# Nanobody design against a cyanobacterial Rho-binding antiterminator

Target, the Rho-binding antiterminator from Cyanobacteriota: MDDYYLVDCGFHDQLEALATLRQICQISYRTVTGEVVEVQDQIVDVYAANHADFLKLKNGTEIRLDRLISVNGNPTRLAS

Starting nanobody, numbered sequentially rather than by an antibody scheme: EVQLQASGGGFVQPGGSLRLSCAASGSTIRNKFIGWFRQAPGKEREFVSAISSAEYDTSYYADSVKGRFTISRDNSKNTVYLQMNSLRAEDTATYYCAPVLSTRGGGGYAYWGQGTQVTVSS

In silico complex, binder last:
């Protein structure tokens, strides 16, 4: 397992709010093999597991938050 | 804790315009995700529009209001606005503003203040 880097608290809060609103989001992320994927879907959960934070999409995809590139045009920000 | 107060409602003819204000006190709205919701008598409260914190600068709209309503933020006045144009009878409701909160934290419903009445009738 590679190291997990916390995302900025404000970015995390935005994801939680989007999950509450159930809005279709434009999401760009990097897979474990390094490929960039883009998807349009709802965030249905934001959760912690194994000392990392994840989001879950309505289509069933689960993304570790530090692999997110952008959500709705807003780049992912890591905690400093 | 932030306290939000909606105002600016009134009576207007179909096709008219109103601007609602959501004034905050107790803390800044700069880092808050703020939403507008509405409820007509006998109906469930529904999402109208929301604006992310200032850093993310993203606005969201229910399909029924897209192209007619515009949400904006003025951090210097600690206020969120909802500009409502091309109003229709079905927009008649009490309008509320509230912080958008996480459902996992047990706060599934935001703390609702008093609303402002919008009545669209000919």
């Amino acid at each position: 397992m590679d190291d997990y880097y916390l995302v900025d608290c404000g970015f995390h809060d935005q994801l939680e709010a989007l999950a509450t609103l159930r809005q279709i989001c434009q999401i760009s992320y990097r897979t474990v093999t390094g490929e960039v994927v883009e998807v349009q879907d709802q965030i249905v959960d934001v959760y912690a597991a194994n000392h990392a934070d994840f989001l879950k999409l309505k289509n069933g995809t689960e993304i570790r938050l530090d692999r997110l590139i952008s959500v709705n045009g807003n780049p992912t920000r890591l905690a400093s | 804790e932030v306290q939000l107060q909606a105002s600016g409602g009134g009576f207007v003819q179909p096709g008219g315009s109103l601007r609602l204000s959501c004034a905050a006190s107790g803390s800044t709205i700069r880092n808050k995700f703020i939403g507008w919701f509405r409820q007509a008598p006998g109906k469930e409260r529904e999402f109208v529009s929301a604006i992310s914190s200032a850093e993310y600068d993203t606005s969201y709209y229910a399909d029924s209001v897209k192209g007619r309503f515009t949400i904006s933020r003025d951090n210097s006045k600690n206020t969120v606005y909802l500009q409502m144009n091309s109003l229709r009878a079905e927009d008649t409701a009490t309008y509320y503003c509230a912080p958008v909160l996480s459902t996992r934290g047990g706060g599934g419903y935001a703390y609702w203040g008093q609303g402002t009445q919008v009545t669209v009738s000919s």

All structures and outcomes here are computed predictions, not laboratory measurements.

## Thr103Pro

Thr103Pro, in the binder's CDR3, is predicted to improve binding. Threonine lies against the target's Thr20 and hydrogen-bonds to it through the backbone. Proline instead rests against target Glu16 and Ala19, while binder Tyr109 picks up contact with Thr20. A stiffer loop may make up for the lost hydrogen bond. This mutant becomes the current lead.

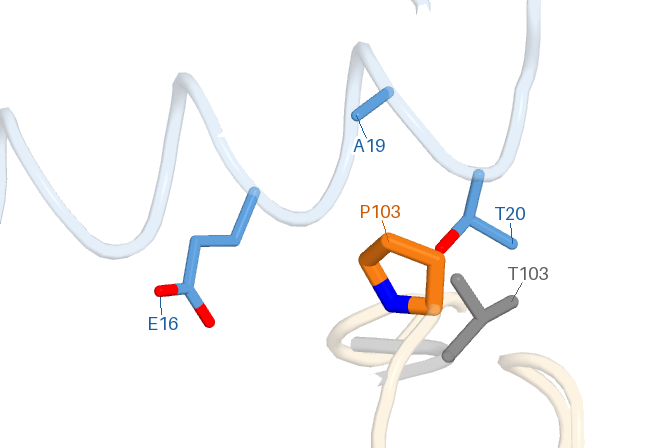
Thr103Pro near target Glu16, Ala19 and Thr20, with the old side chain in gray, the new one in orange and target residues in blue. Only one of the repeated predictions is pictured each time, with dashes for its possible hydrogen bonds; only those that persist from model to model count as bonds in the text.

## Phe33Thr and Tyr56Phe

With Phe33Thr in CDR1 and Tyr56Phe in CDR2, predicted affinity is far lower. Phe33 covers Gln14, Ala17, Leu18 and Leu21 on the target's helical face, whereas the smaller threonine reaches only Ala17. Phe56 stays against target Gly10, Phe11, Gln14 and Asn74, but loses the tyrosine's hydrogen bonds to Asp8 and the Phe11 backbone, along with its Arg77 contact. The pair is dropped.

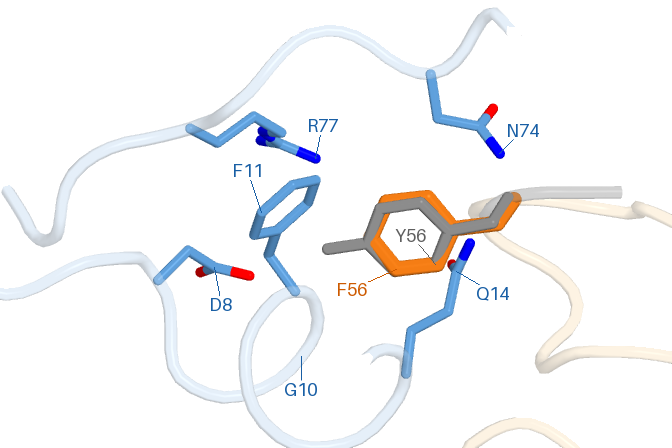
Tyr56Phe with target Asp8, Gly10, Phe11, Gln14, Asn74 and Arg77.

## Phe33Thr

Phe33Thr alone badly underperforms the current lead in silico. Threonine touches target Ala17 and hydrogen-bonds to Asp13, but this apparently cannot replace the ring's coverage of Leu18 and Leu21 in this background. Binder Tyr60 also loses its hydrogen bond to target Asn72. The lead is unchanged.

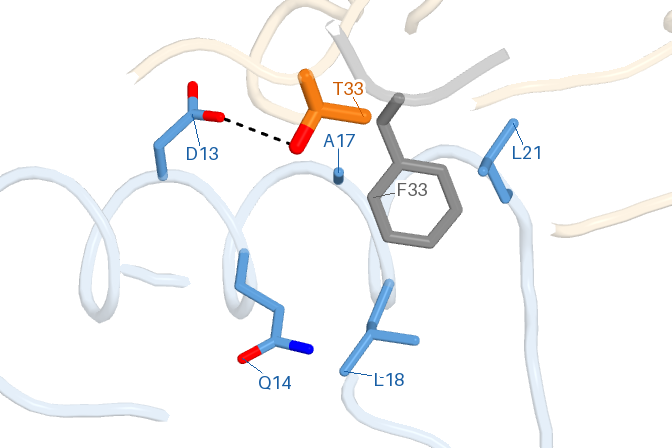
Phe33Thr with target Asp13, Gln14, Ala17, Leu18 and Leu21.

## Phe33Thr, Tyr56Phe and Thr58Glu

The mutant combining Phe33Thr, Tyr56Phe and Thr58Glu is predicted to bind more tightly than the current lead. Thr33 and Phe56 make the same reduced contacts as in the double mutant. In CDR2, however, Thr58 hydrogen-bonds only to target Asn74, while the longer glutamate reaches Gln14, Asn72 and Asn74, whose amides are natural donors for a carboxylate. Binder Tyr60 trades its hydrogen bond to Asn72 for one to Gln14.

Thr58Glu is the only difference from the double mutant, so it accounts for the reversal, probably through this polar network. That does not show that the other two mutations help. All three are carried forward.

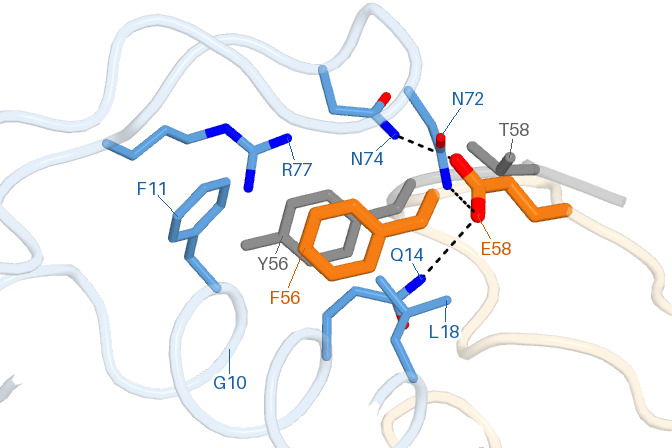
Tyr56Phe and Thr58Glu among target residues including Phe11, Gln14, Asn72 and Asn74.

## Phe56Tyr and Ser102Asn

The calculation strongly disfavors Phe56Tyr with Ser102Asn. Tyrosine regains a hydrogen bond to the backbone of target Phe11 but no longer nestles against that residue. Asn102 in CDR3 hydrogen-bonds to target Glu16 just as serine does, and binder Pro103 loses contact with Glu16. These small shifts do not explain so large a drop. Neither mutation is kept.

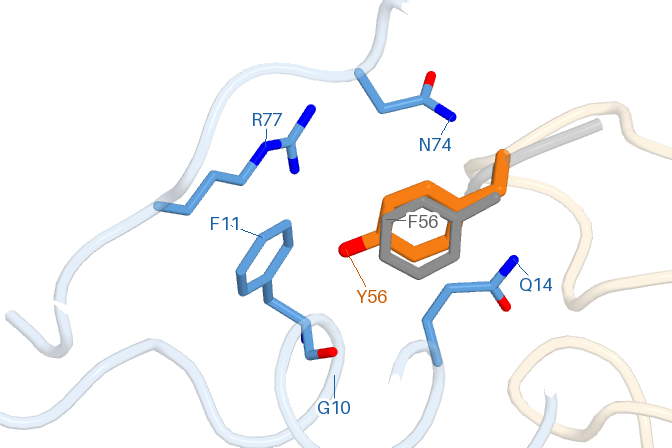
Phe56Tyr with target Gly10, Phe11, Gln14, Asn74 and Arg77.

## Arg104Ser and Tyr109Arg

Together, the CDR3 mutations Arg104Ser and Tyr109Arg are predicted to impair binding severely. In the current lead, Arg104 forms a salt bridge with Asp45 on a target strand, and Tyr109 leans on target Thr20. The mutant cannot be placed reliably, so its contacts are unknown. Losing the charge pair, the aromatic ring or both could be responsible, and the lead stands.

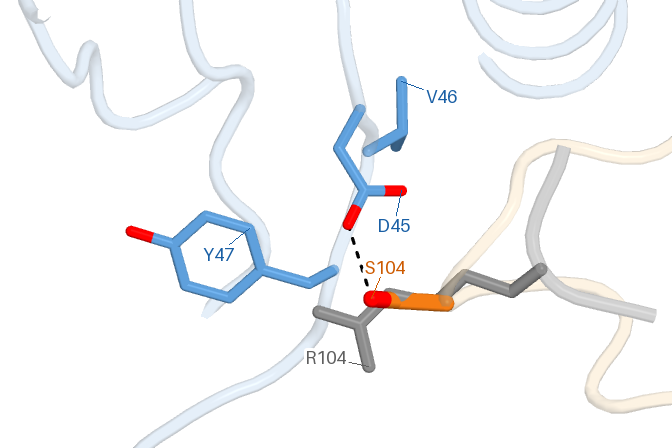
Arg104Ser with target Asp45, Val46 and Tyr47.

## Phe56Leu

Predicted affinity falls sharply with Phe56Leu alone. Phenylalanine sits against target Gly10, Phe11, Gln14 and Asn74, and the leucine mutant yields no trustworthy model of the complex. Hydrophobicity alone seems insufficient here, perhaps because a flat ring fits over the exposed backbone at Gly10 better than a branched chain does. Phe56 stays.

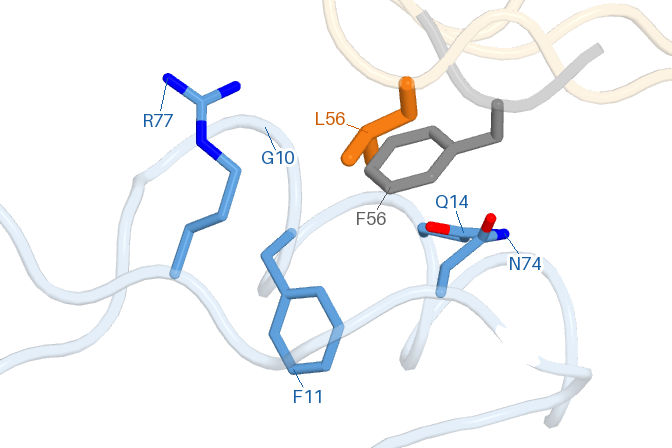
Phe56Leu with target Gly10, Phe11, Gln14, Asn74 and Arg77.

## Phe56Tyr, Arg104Val and Tyr109Phe

The mutant carrying Phe56Tyr, Arg104Val and Tyr109Phe is predicted to bind much more weakly. Tyr56 keeps the phenylalanine's contacts and adds a hydrogen bond to the target's Phe11 backbone, and Phe109 still meets target Thr20. Uncharged Val104, however, only grazes target Asp45, and binder Glu58 lets go of target Asn72. These polar losses are plausible causes, though no mutation is isolated. All three are discarded.

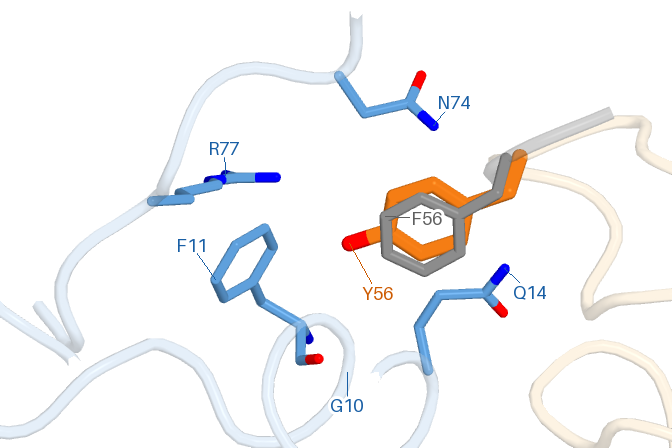
Phe56Tyr alongside target Gly10, Phe11, Gln14, Asn74 and Arg77.

## Ser53Pro and Asp57Asn

Ser53Pro with Asp57Asn, both in CDR2, outperforms the current lead in silico. Neither original residue makes lasting contact with the target. Pro53 merely brushes target Gln14, and Asn57 remains uninvolved. Elsewhere, binder Thr33 takes over from Glu58 in hydrogen-bonding to Gln14, and the Phe56 backbone gains a hydrogen bond to target Asn74. The benefit is probably indirect, through loop shape or less negative charge near an acidic target. Both mutations join the lead.

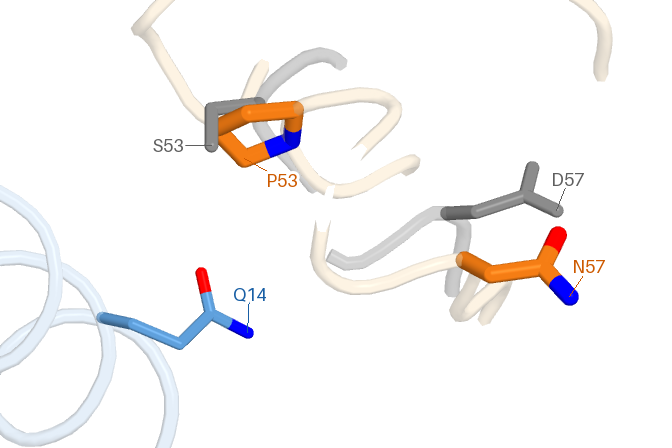
Ser53Pro and Asp57Asn with target Gln14.

## Ser52Thr and Val100Arg

Ser52Thr in CDR2 plus Val100Arg in CDR3 gives far lower predicted affinity. Ser52 only skims target Gln14, whereas Val100 is seated against Ala17, Thr20 and Leu21. No dependable binding mode emerges for the mutant. A long, charged arginine probably suits that largely nonpolar patch poorly, although Thr52 may contribute. The pair is set aside.

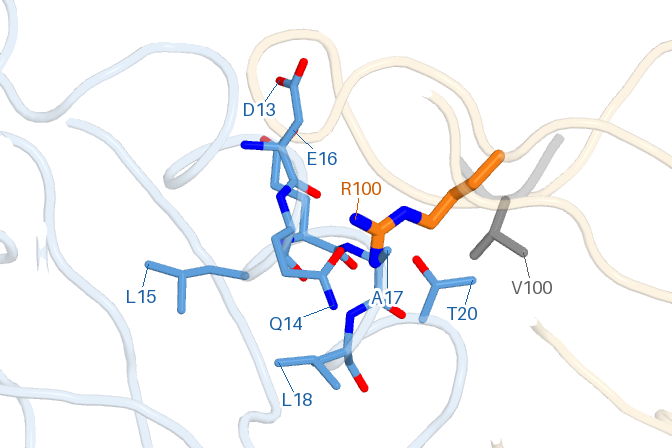
Val100Arg, with the mutant overlaid on the earlier design's pose, near target residues including Gln14, Ala17, Leu18 and Thr20.

## Pro103Lys and Ala110Gly

The calculation favors Pro103Lys with Ala110Gly, both in CDR3. Proline rests against target Glu16 and Ala19. Lysine keeps the Glu16 contact, adds a backbone hydrogen bond to it, and extends to form a salt bridge with Asp45 and a hydrogen bond to the Val46 backbone. Position 110 has no persistent target contact before or after.

Binder Glu58 regains target Gln14 and Tyr109 bonds to the Thr20 backbone, while binder Thr33, Leu101 and Ser102 lose hydrogen bonds. A positive charge suits this acidic patch, but glycine's flexibility may also matter. This mutant becomes the current lead.

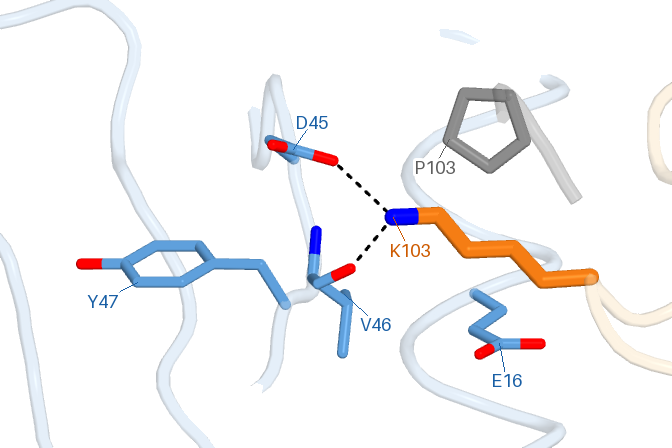
Pro103Lys, with the old binder overlaid on the new pose, near target Glu16, Asp45, Val46 and Tyr47.

## Thr33Ile and Ser102Arg

Combining Thr33Ile and Ser102Arg is predicted to weaken binding greatly. Thr33 contacts target Ala17, and Ser102 lies at the fringe of Asp13 and Glu16. Although arginine would seem to complement those acids, the mutant's placement is uncertain and no cause can be read from it. The lead is retained.

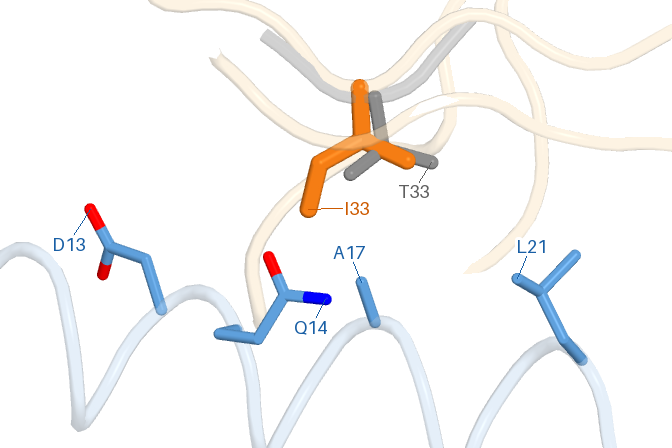
Thr33Ile with target Asp13, Gln14, Ala17 and Leu21.

## Phe56Leu and Gly108Met

Phe56Leu with Gly108Met underperforms by a wide margin in silico. Leucine holds on to target Gln14 and Asn74 but loses Gly10 and Phe11, consistent with the earlier case for a ring. Met108 in CDR3 meets target Thr20 more fully than glycine does, yet binder Tyr109 loses its hydrogen bond there. A new salt bridge from binder Arg104 to target Asp13 evidently does not compensate. Neither mutation is adopted.

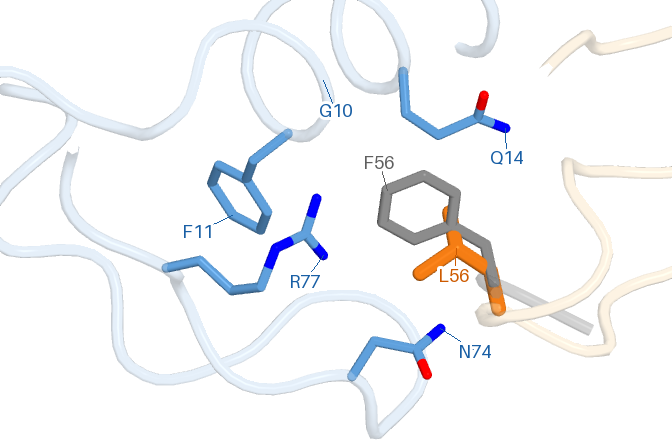
Phe56Leu beside target Gly10, Phe11, Gln14, Asn74 and Arg77.

## Val100Lys and Gly108Gln

Val100Lys and Gly108Gln together are strongly disfavored by the calculation. Gly108 scarcely reaches target Thr20, while Val100 covers Ala17, Thr20 and Leu21. The mutant has no well-defined position on the target. As with arginine, a long, charged residue at 100 is a likely problem, but extra bulk at 108 could also hurt. The current lead remains.

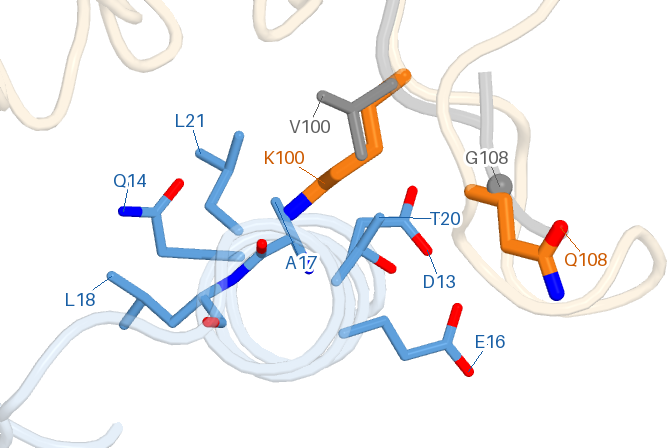
Val100Lys and Gly108Gln, with the mutant overlaid on the earlier design's pose, near target residues including Glu16, Ala17, Thr20 and Leu21.

## Thr33Val, Phe56Met and Glu58Ser

With Thr33Val, Phe56Met and Glu58Ser, the binder is predicted to bind far more weakly. Val33 touches target Ala17 as threonine does. Met56 retains target Phe11 and reaches Arg77, but gives up Gly10, Gln14 and Asn74. Short Ser58 hydrogen-bonds only to Asn74, losing Gln14 and Asn72. The thinning of both CDR2 anchors probably explains the drop, and the mutant is dropped.

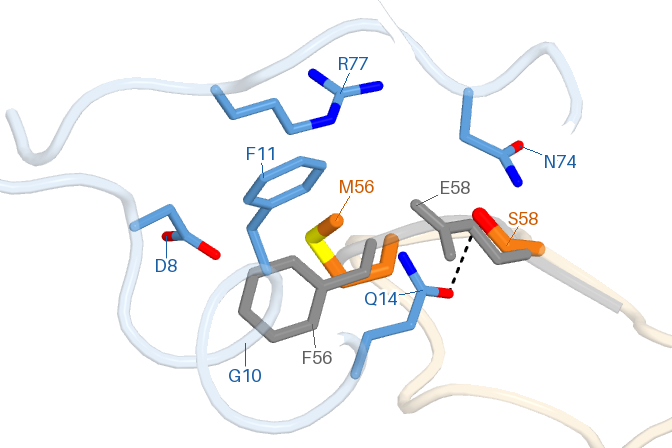
Phe56Met and Glu58Ser, with the old binder overlaid on the new pose, near target residues including Gly10, Phe11, Gln14 and Asn74.

## Thr33Pro and Ser102Glu

Predicted affinity is much lower for Thr33Pro with Ser102Glu, and the complex is not modelled with confidence. Proline might distort CDR1 where threonine meets target Ala17. Glutamate might be repelled by target Asp13 and Glu16, though the arginine mutant's poor showing suggests that charge is not the whole story. Neither mutation is kept.

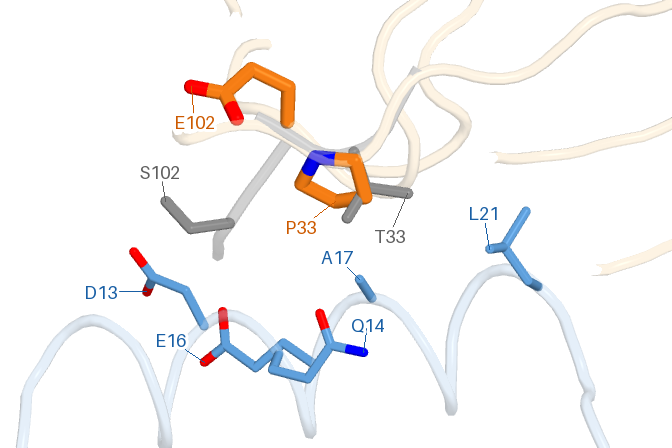
Thr33Pro and Ser102Glu, with the mutant overlaid on the earlier design's pose, near target Asp13, Gln14, Glu16, Ala17 and Leu21.

## Ala50Asn, Glu55Phe and Phe56Tyr

The CDR2 mutations Ala50Asn, Glu55Phe and Phe56Tyr are together predicted to impair binding heavily. In the current lead, Ala50 abuts target Leu21, Glu55 forms a salt bridge with Arg77, and Phe56 lies over Gly10 and Phe11. The mutant gives no reliable contacts. Putting a polar group against leucine and removing the charge pair are both plausible costs. The lead is unchanged.

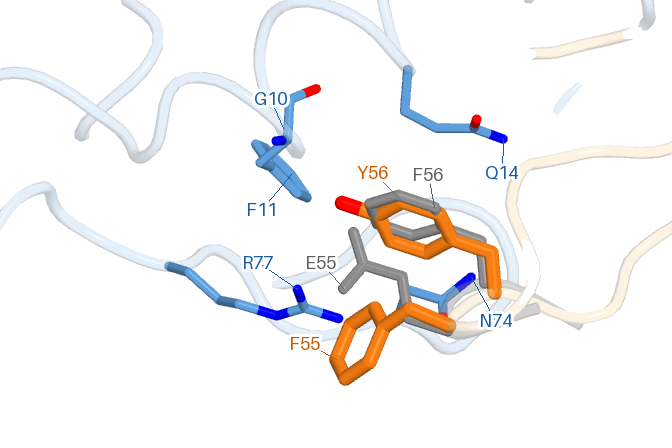
Phe56Tyr and Glu55Phe, with the mutant overlaid on the earlier design's pose, near target Gly10, Phe11, Gln14, Asn74 and Arg77.

## Final design

The best design is the lead that emerges from Pro103Lys and Ala110Gly: EVQLQASGGGFVQPGGSLRLSCAASGSTIRNKTIGWFRQAPGKEREFVSAISPAEFNESYYADSVKGRFTISRDNSKNTVYLQMNSLRAEDTATYYCAPVLSKRGGGGYGYWGQGTQVTVSS

It differs from the start by Phe33Thr, Ser53Pro, Tyr56Phe, Asp57Asn, Thr58Glu, Thr103Lys and Ala110Gly. Its predicted affinity is far higher, and its interface is modelled with confidence.

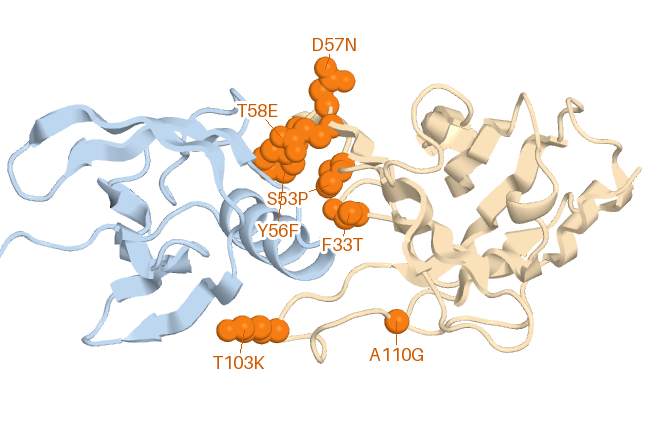
The final complex, with the target in pale blue, the binder in pale orange and side chains that differ from the start as orange spheres.

## What the predictions favor

On the target's helical face, the predictions favor nonpolar contact around Ala17, Leu18, Thr20 and Leu21, supplied by binder Phe47, Ala50, Tyr60, Val100 and Tyr109. They favor an aromatic ring at binder position 56, over target Gly10 and Phe11, with phenylalanine in the best design. Glutamate at binder position 58, bonding to target Gln14, Asn72 and Asn74, is the best-supported polar feature. Charge pairs complete the interface: binder Lys103 with target Asp45, and binder Glu55 with target Arg77.

The predictions argue against leucine at binder position 56, and against shrinking Phe33 to threonine without Glu58. Other things to avoid are seen only in combination, so the evidence is weaker: methionine at 56, serine at 58, long charged residues at 100, larger residues at 102 or 108, and removal of the charge at 55 or 104.